Engineer: The target is a VOC domain-containing protein.

Target sequence: MFSHVMLGTDNVEESKKFYDSIMKVLGYSEGVIDPKGRCMYRSESAVFLLTKPINGELASHGNGMTIGFSASTPELVDRWHETGVNNGGTTCEEPPGIRGSGARKLYLAYLRDPSGNKICATHIIINES

Starting minibinder sequence: GPLTDEEKEARFALKELKQMGKEEAAKRGNHDHEEVDRNFSFKDVTPSMMAQLQRILAIVLYT

Co-folded model of the target and the binder:
Amino acid sequence: MFSHVMLGTDNVEESKKFYDSIMKVLGYSEGVIDPKGRCMYRSESAVFLLTKPINGELASHGNGMTIGFSASTPELVDRWHETGVNNGGTTCEEPPGIRGSGARKLYLAYLRDPSGNKICATHIIINES
Amino acid sequence: GPLTDEEKEARFALKELKQMGKEEAAKRGNHDHEEVDRNFSFKDVTPSMMAQLQRILAIVLYT
Repeated sequence: MFSHVMLGTDNVEESKKFYDSIMKVLGYSEGVIDPKGRCMYRSESAVFLLTKPINGELASHGNGMTIGFSASTPELVDRWHETGVNNGGTTCEEPPGIRGSGARKLYLAYLRDPSGNKICATHIIINES
Repeated sequence: GPLTDEEKEARFALKELKQMGKEEAAKRGNHDHEEVDRNFSFKDVTPSMMAQLQRILAIVLYT
């Protein structure tokens, strides 16, 4: 789906410290500073970047935006959330837990990063039988 | 002096290739990242690694 996603920050090193801690929980390597001074994480299919705004103004977070990361288990969602709160993130929305019922559920958690961007870790629960 | 744009790009590209090598080695159970870095050779770069490198470079250099 996504080629890349960029989130704004006024301090790339602060954002890298935070995201290194939570992305490690999800199985990613630490961020790499790209040639333009942005912090990059990658999967086989997408790139996630932390950048100062190109226009030189202060970064802002989009009202109503959420970036969701996949997590392979509910335990990793809980660990992701706890790690984020302990490393400069802020909890938001409801606490980590289940949404939905019956055969279709999500286990998810929400954070605001140090720049105020809203992020989510999500594990999809599908009962086959 | 400060690095030129070409030097920054080359350092980033090499760093990414070495990281891909560590990832490939870890899939085979070798987590000795220092050994993998010491033994890095351009002959070990696969077509898949090169394709991923080109995708990453295109994104970071032109966005």

Analyst: All structures and changes in binding described here are computed predictions, with no measurement to confirm them.

Engineer: What does threonine in place of Ile59, in the binder's third helix, do?

Analyst: Predicted binding is about the same. Ile59 rests against the target's His4 and Val47, but the smaller, more polar threonine cannot be placed reliably, so its contacts are unknown. The starting sequence remains the template, meaning the best design so far, on which each new substitution is made.

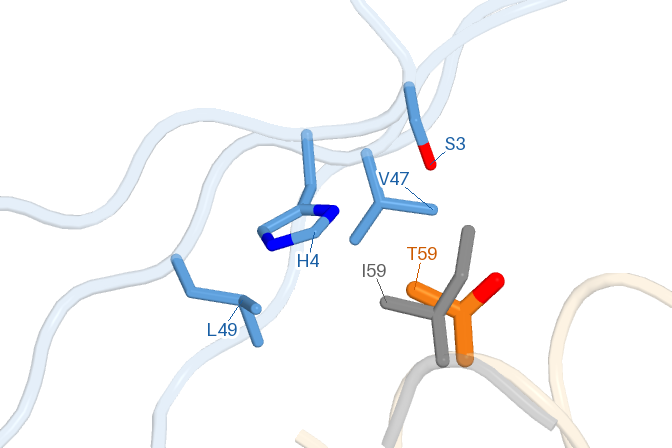
Threonine (orange) in place of the binder's Ile59 (gray), with target residues Ser3, His4, Val47 and Leu49 in blue. Throughout, dashed lines are the polar contacts of just the one model drawn; some don't hold up in repeat predictions, and the text doesn't count them.

Engineer: And tryptophan in place of Thr63, at the binder's tail?

Analyst: That design is predicted to bind more weakly and is set aside. Thr63 only grazes the target's His4, Met6, Lys36 and Arg38. A bulky indole may be hard to fit there, though its modelled position is too uncertain to tell.

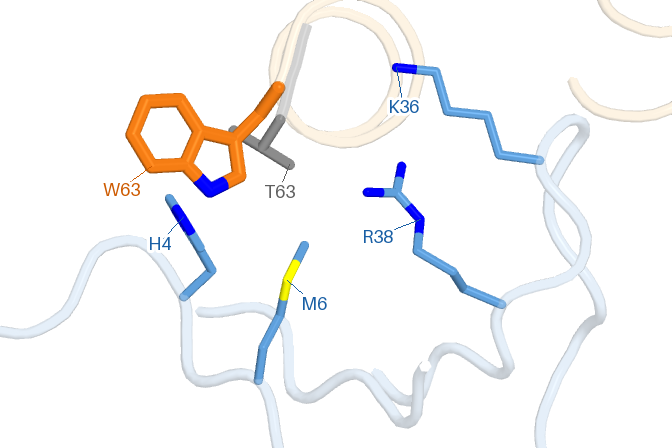
Tryptophan in place of Thr63, with the target's His4, Met6, Lys36 and Arg38.

Engineer: What about valine in place of Glu16, in the first helix?

Analyst: It is predicted to bind far more tightly, and becomes the template. Glu16 forms a salt bridge with the target's Arg42, whereas valine just brushes Met40 and Arg42. Nearby, binder Gln19 trades its hydrogen bond to target Ser29 for bonds to Arg42 and the Glu30 backbone. Binder Gln52 gains one to the target's Ser43 backbone, while Ile59 loses contact with target Val47. Removing the glutamate may free Arg42 for a better arrangement of polar partners.

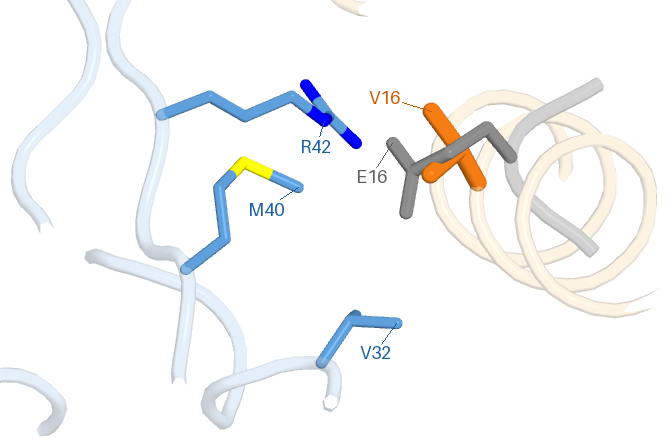
Valine in place of Glu16, with the target's Val32, Met40 and Arg42.

Engineer: How does valine in place of Ile56, in the third helix, fare?

Analyst: Predicted binding hardly moves, so isoleucine stays. Ile56 lies against the target's Arg42. Valine keeps that contact and adds Met40, and binder Ile59 regains target Val47. Either branched hydrophobic side chain seems adequate here.

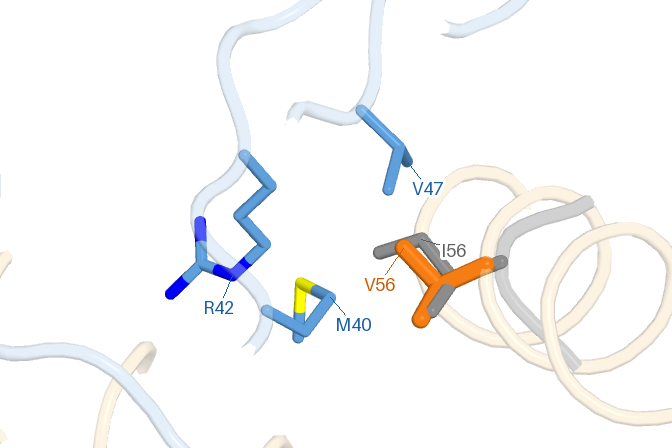
Valine in place of Ile56, with the target's Met40, Arg42 and Val47.

Engineer: What happens with tyrosine in place of Gln19, in the first helix?

Analyst: Weaker binding is predicted, and the template keeps glutamine. Tyrosine touches the target's Ser29, Glu30 and Val32 and hydrogen-bonds to Glu30, but gives up glutamine's bonds to Arg42 and the Glu30 backbone. The bond to the target's Ser43 backbone also passes from binder Gln52 to Arg55. Extra packing apparently cannot replace glutamine's bridging role.

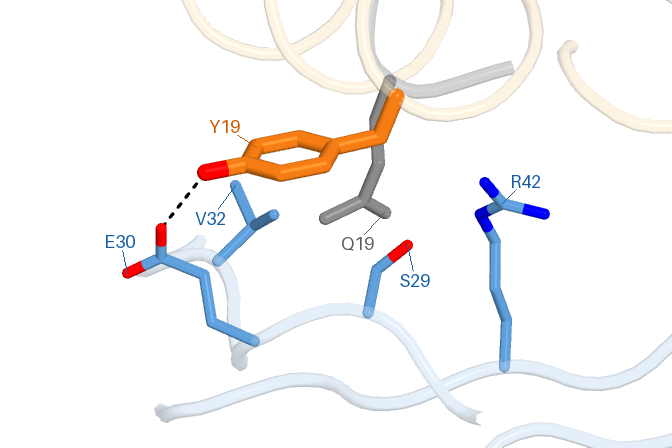
Tyrosine in place of Gln19, with the target's Ser29, Glu30, Val32 and Arg42.

Engineer: And tyrosine in place of Gln52, in the third helix?

Analyst: This design is predicted to bind about as tightly as the template, which stands. Tyrosine preserves the bond to the target's Ser43 backbone, adds one to Arg42, and leans on Arg42 and Glu44. Packing elsewhere is both gained and lost, so the changes may cancel.

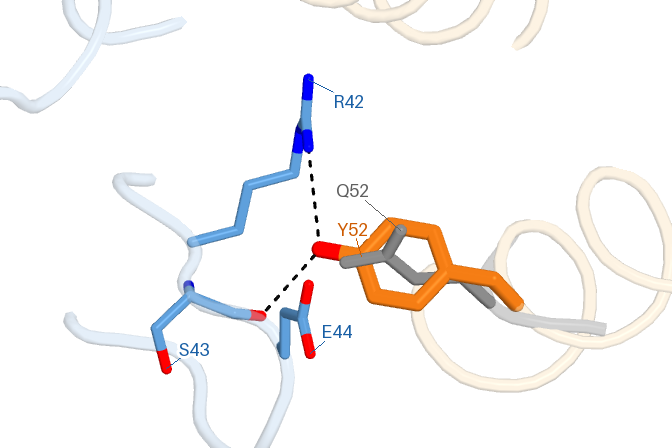
Tyrosine in place of Gln52, with the target's Arg42, Ser43 and Glu44.

Engineer: What does arginine in place of Phe12, in the first helix, do?

Analyst: The design is predicted to bind far more weakly and is dropped. Phe12 covers the target's Val32, Ile33, Asp34, Pro35 and Met40, a largely nonpolar patch. Arginine has no dependable modelled position, but a flexible, charged side chain is probably a poor substitute for the ring on that surface.

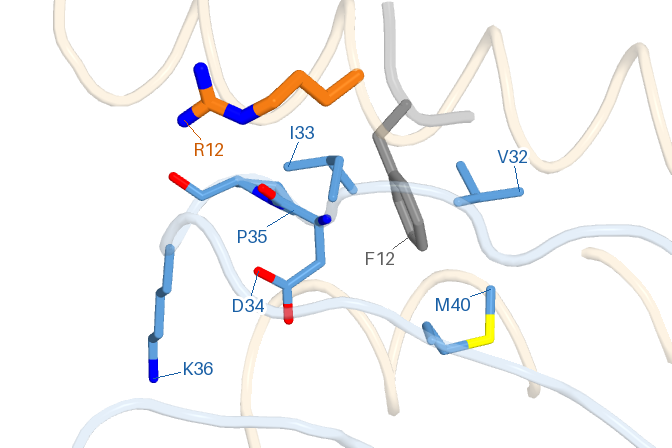
Arginine in place of Phe12, laid onto the template's pose, with target residues Val32 through Lys36 and Met40.

Engineer: How about tyrosine in place of Glu23, further along that helix?

Analyst: Predicted binding is much weaker, so glutamate stays. Glu23 hydrogen-bonds to the target's Ser29 and forms a salt bridge with Arg42, while tyrosine finds no lasting contact. Binder Gln19 and Met20 also lose hold of Arg42, suggesting that this carboxylate positions the arginine for its neighbours.

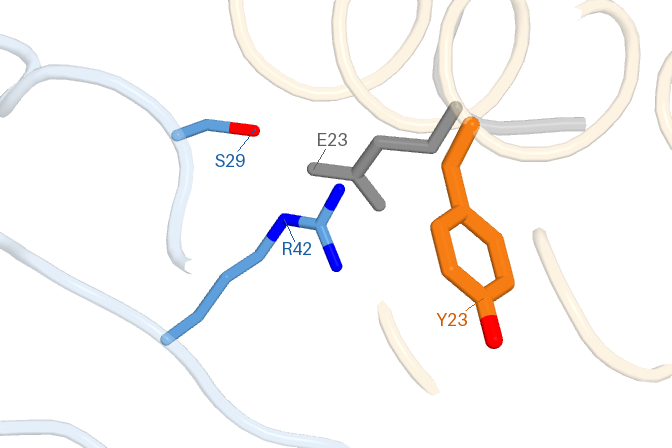
Tyrosine in place of Glu23, with the target's Ser29 and Arg42.

Engineer: And asparagine in place of Tyr62, at the end of the third helix?

Analyst: This one is predicted to bind more tightly and is the new template. Both side chains merely skim the target's Lys36, and binder Glu9 loses its contact with target Pro35. The contacts do not explain the gain.

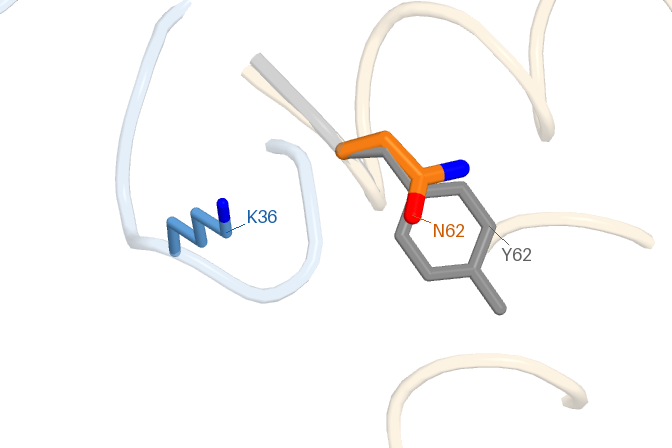
Asparagine in place of Tyr62, with the target's Lys36.

Engineer: What comes of aspartate in place of Glu23?

Analyst: It is predicted to bind more weakly and is not kept. Aspartate retains the hydrogen bond to the target's Ser29 and the salt bridge with Arg42, but binder Ile56 comes away from target Met40. Reaching the same partners with a shorter side chain may shift the binder unfavorably.

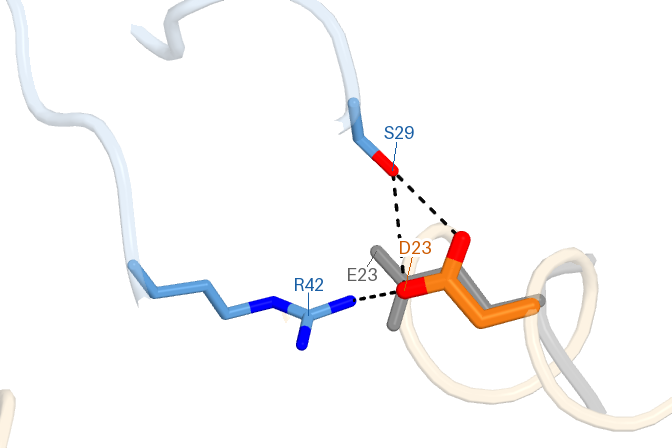
Aspartate in place of Glu23, with the target's Ser29 and Arg42.

Engineer: What about alanine in place of Lys15, in the first helix?

Analyst: There is no real change in predicted binding, and the template stands. Lysine lies across the target's Val32, which alanine scarcely reaches, so that contact seems to contribute little.

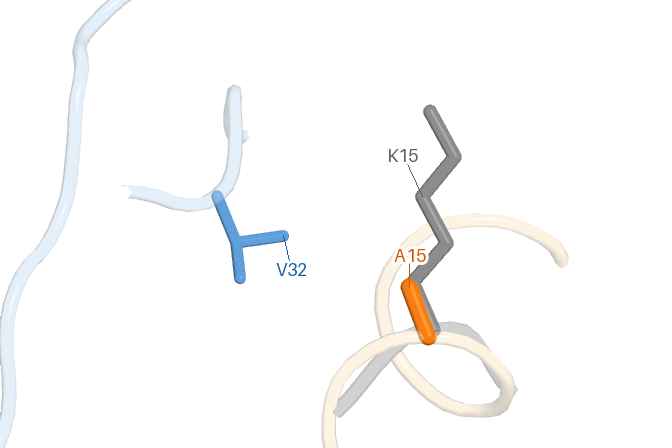
Alanine in place of Lys15, with the target's Val32.

Engineer: And arginine in place of Lys22, in the same helix?

Analyst: Predicted binding stays level, so lysine remains. Lys22 has no consistent partner, and arginine makes only glancing contact with the target's Glu30, without a salt bridge. Binder Lys8 slips off target Pro35 at no apparent cost.

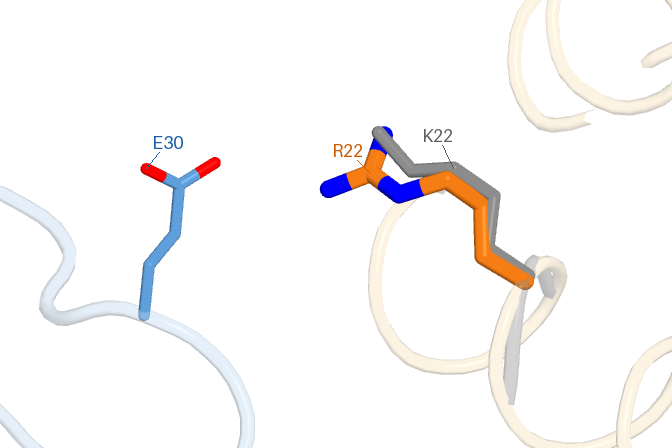
Arginine in place of Lys22, with the target's Glu30.

Engineer: How does isoleucine in place of Val60, in the third helix, compare?

Analyst: The two are predicted to bind about equally, and valine stays. Val60 sits against the target's Asp34, with a backbone hydrogen bond to Arg38. Isoleucine keeps both, reaches Met40 and Leu49, and adds a backbone bond to Lys36, while binder Leu61 loses target Pro35. There appears to be room for the extra carbon, but no net reward.

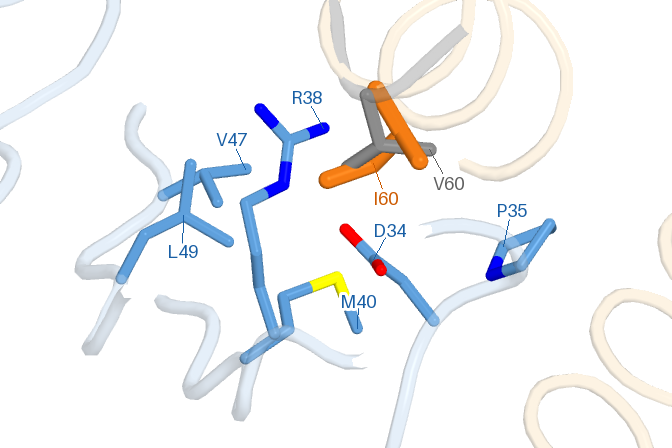
Isoleucine in place of Val60, with target residues including Asp34, Arg38, Met40 and Leu49.

Engineer: What does tyrosine in place of Gln19 do on the current template?

Analyst: Again the design is predicted to bind more weakly and is set aside. The ring meets the target's Ser29, Glu30 and Val32 and bonds to Glu30, but glutamine's link between Arg42 and the Glu30 backbone is gone. No other contacts change this time, which strengthens the case that this link matters.

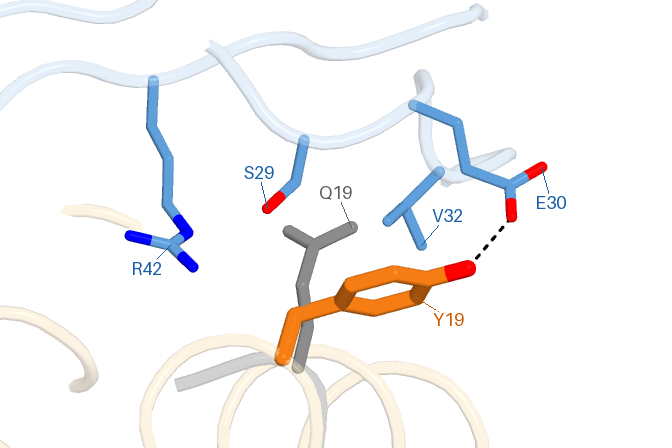
Tyrosine in place of Gln19, with the target's Ser29, Glu30, Val32 and Arg42.

Engineer: And lysine in place of Gln19?

Analyst: Far weaker binding is predicted, so glutamine stays. Lysine forms a salt bridge with the target's Glu30 and touches Val32, but loses glutamine's hydrogen bonds, and binder Lys8 leaves target Pro35. An amide can both donate and accept hydrogen bonds, whereas lysine only donates, and its charge may repel the target's Arg42.

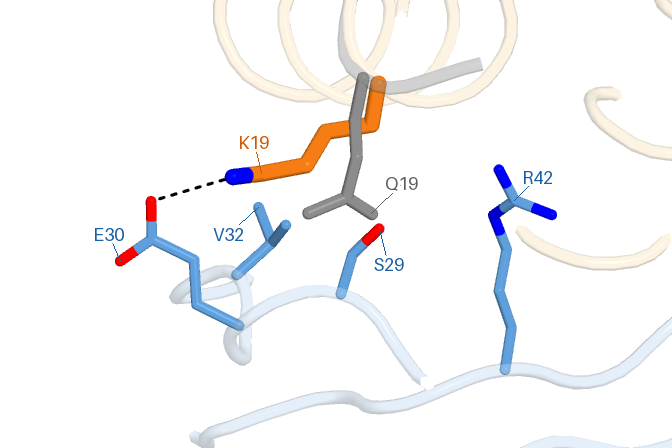
Lysine in place of Gln19, with the target's Ser29, Glu30, Val32 and Arg42.

Engineer: What happens with tyrosine in place of Thr63?

Analyst: That design is predicted to bind much more weakly and is dropped. In this template, Thr63 bonds through its backbone to the target's Arg38. Tyrosine keeps that bond, adds another to Lys36 and settles against His4 and Met6, while binder Lys8 loses target Pro35. These contacts do not account for so large a drop, but the tryptophan result also points against big rings here.

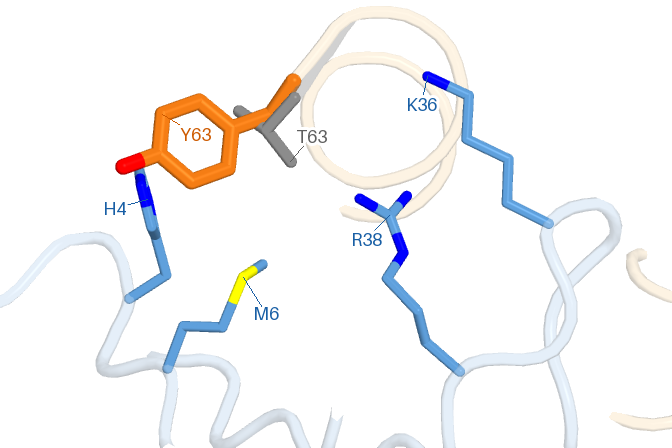
Tyrosine in place of Thr63, with the target's His4, Met6, Lys36 and Arg38.

Engineer: How about tryptophan in place of Phe12?

Analyst: Predicted binding weakens, and phenylalanine remains. Tryptophan still meets the target's Asp34, Pro35 and Met40 but no longer Val32 or Ile33, and binder Glu9 replaces Lys8 against Pro35. The larger ring seems to match the shape of the patch less well.

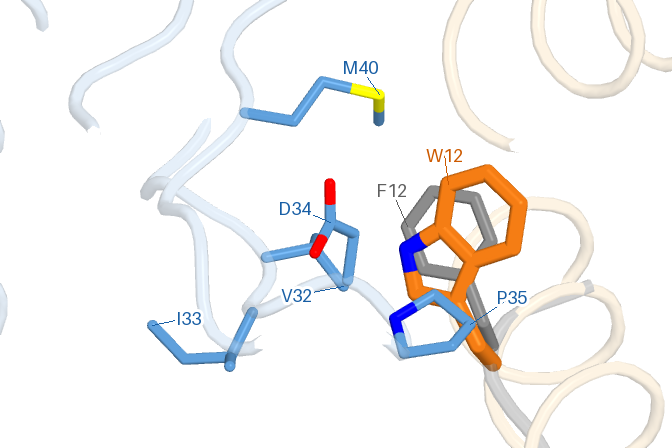
Tryptophan in place of Phe12, with target residues Val32 through Pro35 and Met40.

Engineer: And arginine in place of Leu61, in the third helix?

Analyst: It is predicted to bind more tightly and takes over as the template. Arginine gives up leucine's packing against the target's Pro35 but keeps the backbone bond to Lys36. Binder Val60 gains its own backbone bond to Lys36, and binder Thr63 now rests on target His4. Since the arginine makes no salt bridge with the target, the benefit may come from better seating of the binder's tail.

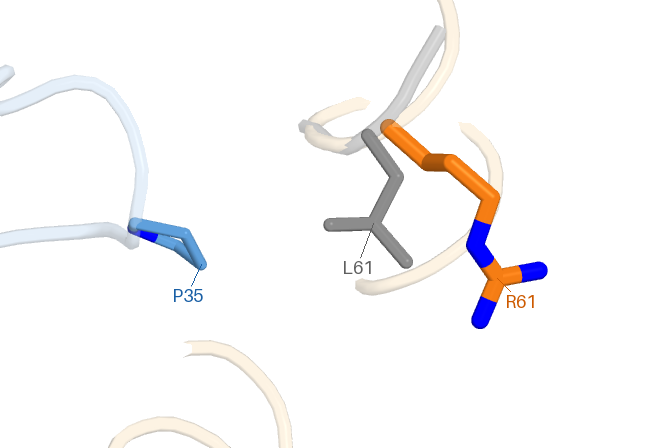
Arginine in place of Leu61, with the target's Pro35.

Engineer: What does alanine in place of Lys15 do on this template?

Analyst: Predicted binding is again essentially unchanged, so lysine stays. Alanine gives up most of the contact with the target's Val32, which still looks dispensable at this position.

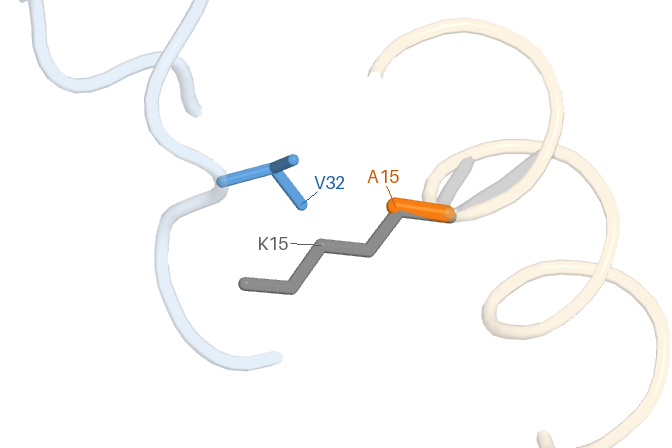
Alanine in place of Lys15, with the target's Val32.

Engineer: Which design is best overall?

Analyst: The one with valine in place of Glu16, arginine in place of Leu61 and asparagine in place of Tyr62. It is predicted to bind far more tightly than the start, and its interface is modelled with confidence.

Final sequence: GPLTDEEKEARFALKVLKQMGKEEAAKRGNHDHEEVDRNFSFKDVTPSMMAQLQRILAIVRNT

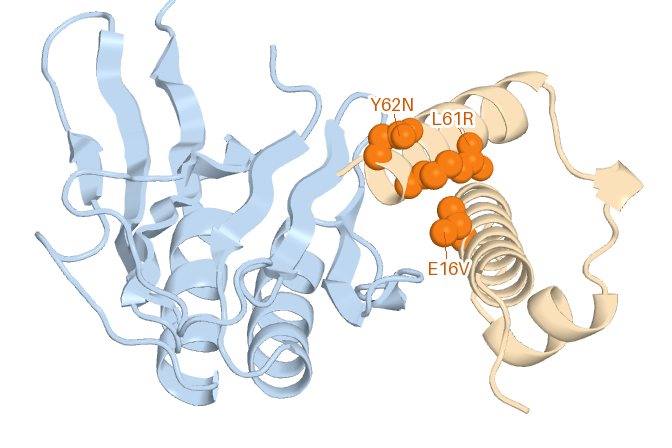
The whole final complex, with the target pale blue, the binder pale orange and side chains that differ from the start as orange spheres.

Engineer: So what does this target want from a binder?

Analyst: On the binder's first helix, the predictions favor phenylalanine at 12 for the target's patch around Val32, Pro35 and Met40. Around target Arg42, they favor glutamine at 19 to bridge to the Glu30 backbone, glutamate at 23 for both charge and reach, and small, nonpolar valine over another acid at 16.

On the third helix, branched hydrophobic residues at 56 and 60 suit the modelled interface, with some latitude in size. The predictions prefer arginine at 61 and asparagine at 62, near where the binder's backbone bonds to the target's Lys36 and Arg38. They disfavor arginine or tryptophan at 12, tyrosine or lysine at 19, aspartate or tyrosine at 23, and large aromatic rings at 63, even when these add contacts.